The target is bacterial dihydrofolate reductase: MSELPSKPISLIVAMGTGRVIGNQGEIPWRLPADLAHFKKTTMGQPIVMGRKTWESIGRPLPGRRNIVLSRSEMSAEGVECFTSVDEVLESCSADEGEIFVIGGGEIYSLFLSLAQKVHLTEVEGDFQGDAFFPELPAGEWKEVSRVTRPADAKNPHICHFLLLERC

The starting design is a 75-residue minibinder with three helices: QDYEIDPDMPIEDMVEEFQIQVMYLKQGPPSPEIRELYREKNEKMEELLANPNVTKEELYRFMNEFMREYRRLRQ

Predicted starting complex, target first:
């Protein structure tokens, strides 16, 4: 108990078959249902991103505490900026619910050993990929729920919304 | 991955969908040209959203122009 953060740390990620998270600098799909799932899952909770992710989006995601972790000190309107994982955790210590780590890959790596949950969207499809989500260590994670959403005209791939918990 | 107008989606949701899609773009360090493109996009987005009369068509055009230029520079 005392070794774990008082507030659950969750990773949230969407990946294609074979853990594909990108190809040639883009996600190989566009799925409004997954974007809605991301929004619903994270709304009202702290979200943690790296500086590069912040630079790409350029404005805070609404309705959530936007936290940027960067080795260099920085400031930006509408976000809270920290230089260490410990500072991030301390800033969230009084909040209830989850802390959501939204990427990128370096930030996922920094938080993986502390994470208690992964909210994982698996997108069915045969995607070319050159960027991948890391394998989760065998035996350390258990699938605790799965909701399958069929494809439709606006969402041309089947999605599985999984919750994984650390054993 | 071109954006199409969804007549039922509020502009705020269109903007968030775009932010999330941009968030998923390549995770390595961006080139100087792509960093400048992000800066220009961020400035222009703030300009567009400061106008209370901005239309979905204006946002759609801007978002698609950004994606086309991103793809050009990434090569």

The site is a cleft lined by the target's hydrophobic Ile27, Leu35, Phe38, Ile57, Leu61 and Ile102. Around it lie basic residues, including Arg30, Lys39, Arg59 and Arg64, and acidic ones, including Glu26 and Glu55. Binder helix 1 occupies the cleft, helix 2 runs beside target residues 55 to 59, and helix 3 meets the target loop from Gln24 to Glu26. All structures and binding effects described here are predicted, not measured. Each candidate is made from, and compared with, the parent sequence, meaning the best design so far.

## Candidate 1: R61A

R61A, in helix 3, leaves predicted binding essentially unchanged. Neither arginine nor alanine holds a lasting contact with the target, which probably explains why the long, charged side chain is dispensable. The substitution is not kept.

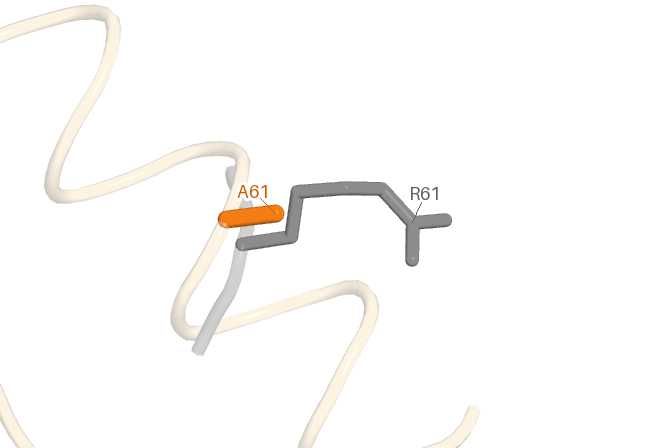
R61A, with no target residue near enough to draw; close-ups show the old side chain in gray, the new one in orange and target residues in blue. Here and below, any dashes link polar atoms that lie close in one sampled model; only those that persist from model to model count as bonds in the text.

## Candidate 2: M23W

With M23W, in helix 1, predicted binding is weaker. The binder's Met23 nestles among target Phe38, Thr53 and Ile102. Tryptophan keeps these partners and adds a hydrogen bond to the Ile102 backbone, so the contacts alone do not explain the loss. A flexible chain may fit this pocket better than a large, rigid ring. Met23 stays.

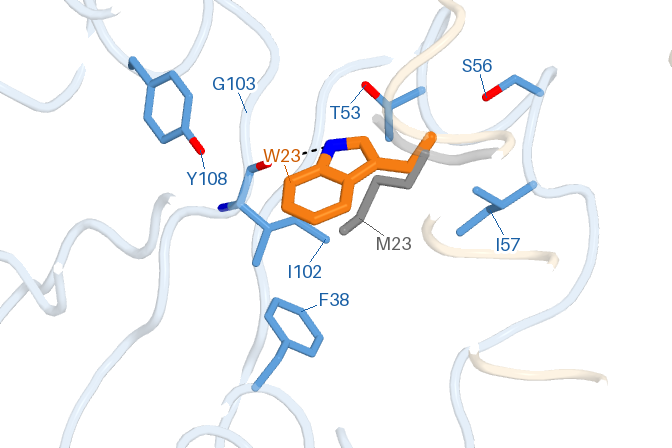
M23W among target Phe38, Thr53, Ile57 and Ile102.

## Candidate 3: P29Q and Y70S

P29Q, in the loop after helix 1, and Y70S, in helix 3, are together computed to be neutral. Binder Pro29 only grazes target Lys52, while Tyr70 rests against target Gly25 and Glu26 and hydrogen-bonds to the Gly25 backbone. Neither replacement keeps hold of the target. The lost contacts may be minor, or offset by small shifts along helix 1. The parent sequence stands.

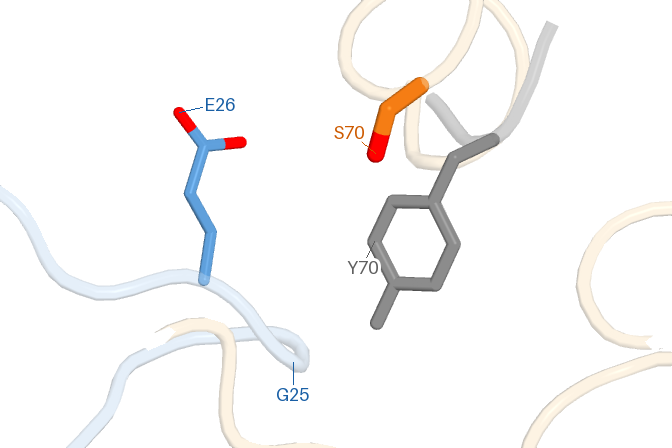
Y70S beside target Gly25 and Glu26.

## Candidate 4: E16Y and E17I

The helix 1 pair E16Y and E17I underperforms badly in silico. Binder Glu16 forms salt bridges with target Lys39 and Arg64, and Glu17 forms one with target Arg30. Tyrosine adds contact with target Phe38 and Leu61 and hydrogen-bonds to Arg64, while isoleucine stays against target Leu35. Extra packing seems a poor exchange for charge pairing on this basic rim, although the two effects cannot be separated. Both substitutions are discarded.

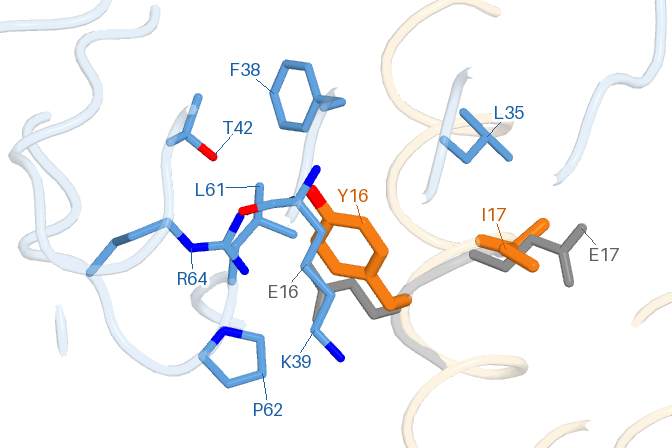
E16Y and E17I with target Leu35, Phe38, Lys39 and Arg64.

## Candidate 5: Y24R

Predicted binding is stronger with Y24R, at the end of helix 1. Tyrosine lies against target Ile27; arginine preserves that contact and also forms a salt bridge with target Asp34. Its long chain apparently serves both the nonpolar wall and the charge within the cleft. Elsewhere, binder Glu17 loses its bridge to target Arg30, which now meets binder Asp2 and Gln21. This candidate becomes the parent sequence.

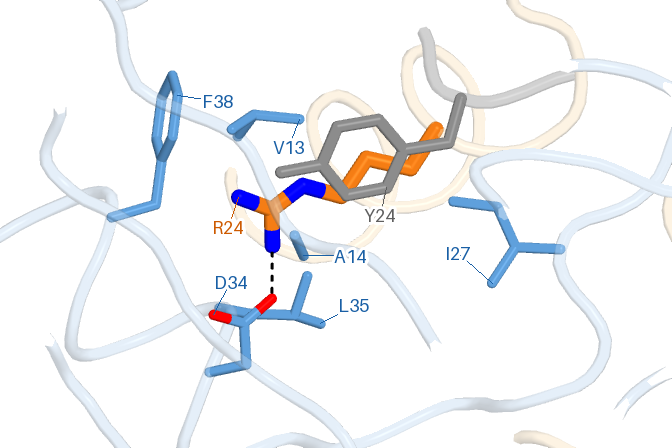
Y24R with target Ile27, Asp34, Leu35 and Phe38.

## Candidate 6: D13E and V22I

D13E and V22I, both in helix 1, leave the design about level by the score. The longer acid at position 13 loses the salt bridge to target Lys39, and isoleucine leans on target Ser56 just as valine does. These conservative changes offer no evident advantage, and neither is adopted.

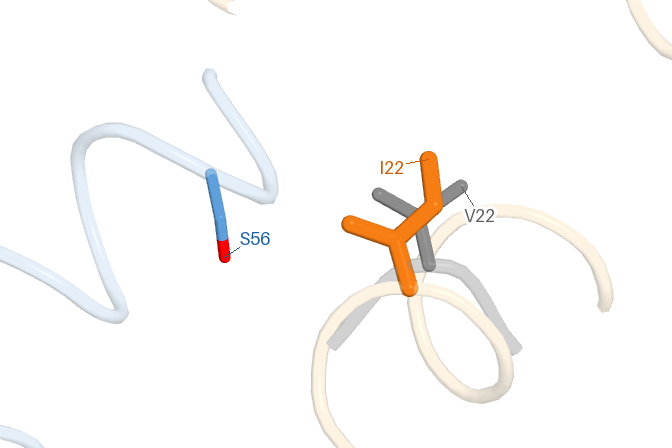
V22I next to target Ser56.

## Candidate 7: R24K and N42G

Combining R24K with N42G, in helix 2, greatly reduces predicted binding. Lysine still touches target Ile27 but forms no bridge to Asp34, suggesting that arginine's reach or shape matters as well as its charge. Glycine gives up Asn42's hydrogen bond to the target Glu55 backbone and its contact with Gly58, and may also loosen the helix. Either substitution could be responsible, and both are dropped.

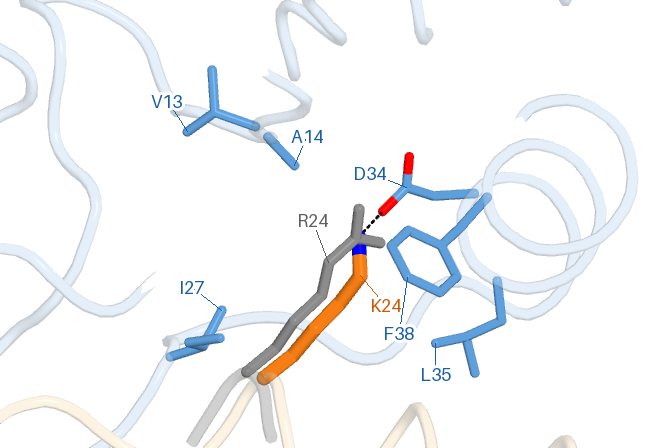
R24K with target Ile27, Asp34 and Phe38.

## Candidate 8: Q19Y

Q19Y, in helix 1, is computed to be strongly unfavorable. Binder Gln19 fits against target Ile57, Arg59 and Leu61 and hydrogen-bonds to the Arg59 backbone. Tyrosine loses both that bond and the Leu61 contact. A backbone partner has little freedom to move, so it probably demands the geometry of the slender amide. Gln19 is retained.

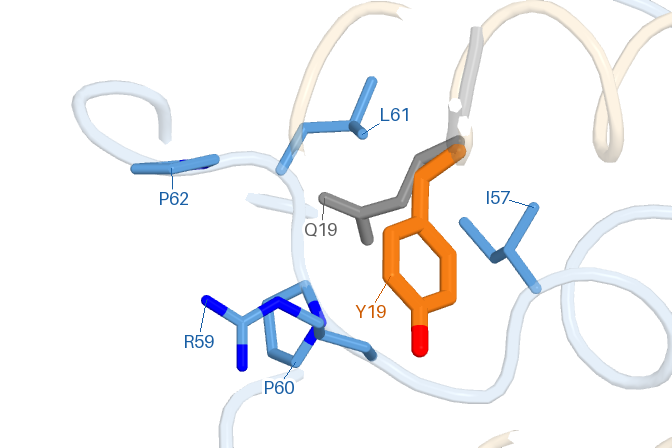
Q19Y beside target Ile57, Arg59 and Leu61.

## Candidate 9: V15Y and Q27L

The candidate carrying V15Y in helix 1 and Q27L in the following loop is inferior by the score. Tyrosine presses against target Arg59, which valine only brushes, and leucine adds target Gly22 to the existing Ile21 contact. Meanwhile, binder Gln19 loses its packing against Arg59. The new ring may compete with it, but neither substitution is tested alone. The parent sequence is kept.

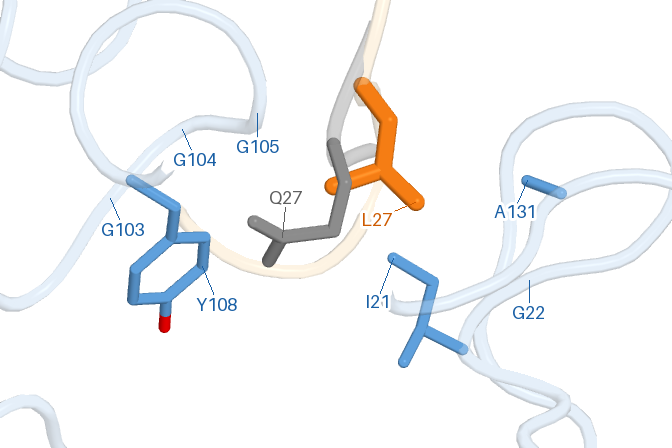
Q27L near target Ile21, Gly22 and Ala131.

## Candidate 10: N42L and R74V

Predicted binding is much weaker with N42L and, in helix 3, R74V. Leucine contacts target Gly58 and Arg59, but its side chain cannot hydrogen-bond to the Glu55 backbone. Valine forfeits Arg74's salt bridge to target Glu26. Both candidates that replace Asn42 fare very poorly, which implicates its hydrogen bond without isolating it. Neither substitution goes forward.

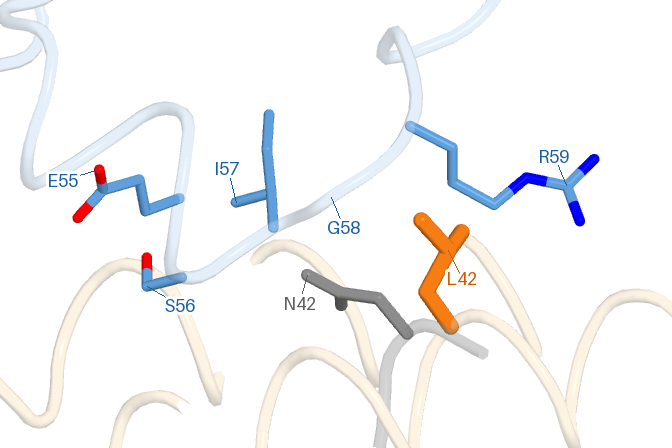
N42L alongside target Glu55, Gly58 and Arg59.

## Candidate 11: Q19E and L49S

Q19E, paired with L49S in helix 2, is far inferior by the score. Glutamate resembles glutamine in shape but lacks its hydrogen-bond donor. It keeps the contact with target Ile57 and loses Arg59 and Leu61. Serine also withdraws most of Leu49's contact with Arg59. The result agrees with Q19Y in pointing to the amide, though L49S may contribute. Both are rejected.

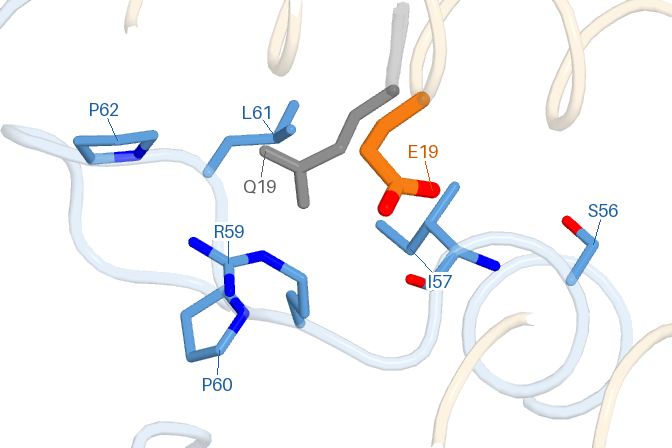
Q19E with target Ile57, Arg59 and Leu61.

## Candidate 12: P30Y

P30Y, in the loop between helices 1 and 2, outperforms the parent sequence in silico. Tyrosine retains proline's contact with target Lys52 and adds a hydrogen bond to Glu55, a plausible source of the gain. Binder Glu17 also regains its bridge to target Arg30, but it does so in several inferior candidates too. Binder Arg74 loses its bridge to target Glu26, which therefore seems dispensable. P30Y joins Y24R in the parent sequence.

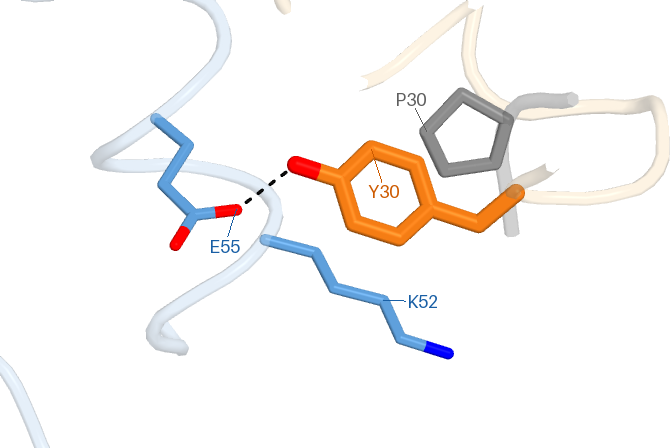
P30Y beside target Lys52 and Glu55.

## Candidate 13: E16R

E16R sharply reduces predicted binding. The binder can no longer be placed reliably on the target, so no contacts can be assigned to the arginine. Reversing the charge removes the partner of target Lys39 and Arg64 and would be expected to repel them. Glu16 remains.

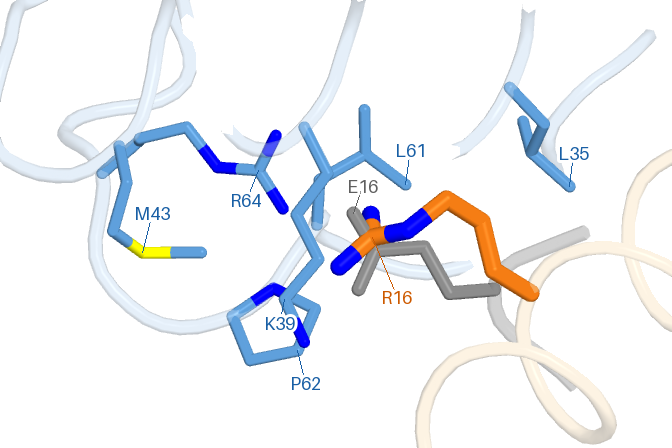
E16R with target Lys39, Pro62 and Arg64.

## Candidate 14: Y38L

Y38L, in helix 2, makes no appreciable difference to predicted binding. Tyrosine covers target Glu55 and Ser56, whereas leucine reaches only Ser56. A smaller hydrophobic side chain appears sufficient here, but it brings no gain and is not adopted.

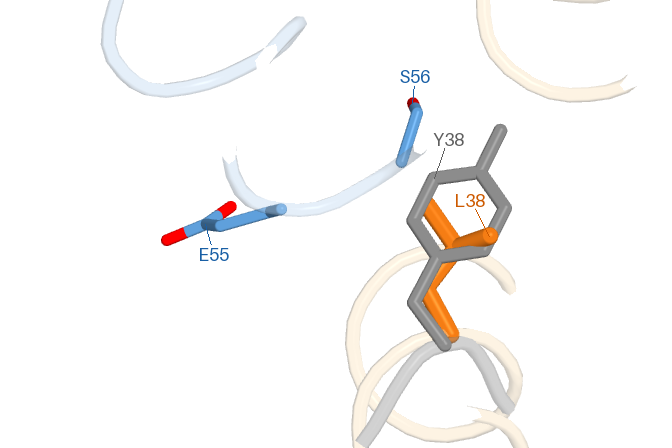
Y38L next to target Glu55 and Ser56.

## Candidate 15: E17N and L73I

Predicted binding is improved by E17N together with L73I, in helix 3. Asparagine stays against target Leu35 and exchanges the Arg30 salt bridge for a hydrogen bond to Lys39. Binder Lys26 also gains contact with target Gly22. Neither residue at position 73 engages the target, so Asn17 is the more obvious explanation, but an effect of Ile73 on the binder's fold cannot be excluded. Both enter the parent sequence.

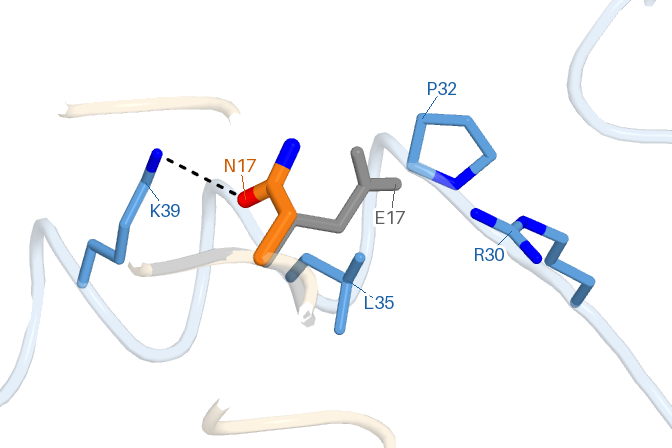
E17N among target Arg30, Leu35 and Lys39.

## Candidate 16: R35E and R74A

R35E, in helix 2, and R74A are jointly computed to be unfavorable. Binder Arg35 sits near the like charge of target Arg51 but forms a salt bridge with Glu55. Glutamate engages neither. Alanine loses Arg74's hydrogen bond to the target Gln24 backbone, and binder Tyr30 no longer lies against Glu55. These losses seem to outweigh any relief of repulsion, and the substitutions are set aside.

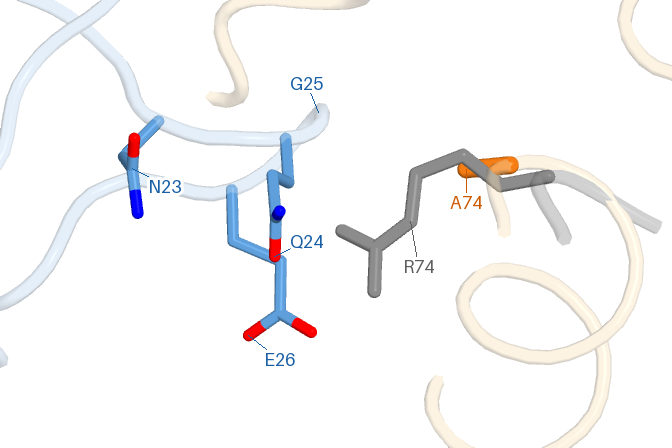
R74A near target Gln24, Gly25 and Glu26.

## What the target asks of a binder

The best design is candidate 15, which carries E17N, Y24R, P30Y and L73I. Its interface is modelled with confidence, and its predicted binding is much stronger than that of the starting design.

Its sequence is: QDYEIDPDMPIEDMVENFQIQVMRLKQGPYSPEIRELYREKNEKMEELLANPNVTKEELYRFMNEFMREYRRIRQ

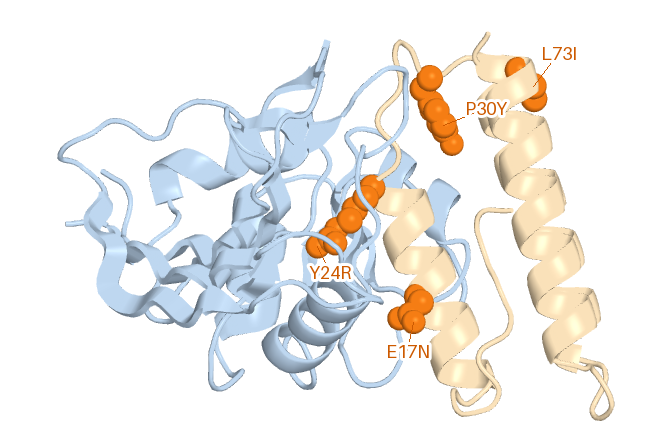
The final complex, with the target in pale blue, the binder in pale orange and side chains that differ from the start as orange spheres.

The predictions favor an interface carried by binder helix 1. Position 16 calls for an acid facing target Lys39 and Arg64, and position 19 for a glutamine bonded to the target backbone at Arg59. Position 23 prefers methionine to tryptophan in the pocket by target Phe38, and position 24 favors an arginine that reaches target Asp34.

Around this core, the predictions favor polar contacts with target Glu55, most clearly from binder Tyr30 and, on the evidence of paired substitutions, from Asn42 and Arg35. Binder position 17 need not be acidic, and positions 13, 22, 29, 38, 61 and 70 tolerate the replacements tried. The changes to avoid, by these predictions, are a positive charge at 16, bulky rings at 19 or 23, and trading the core's salt bridges and backbone hydrogen bonds for more hydrophobic contact.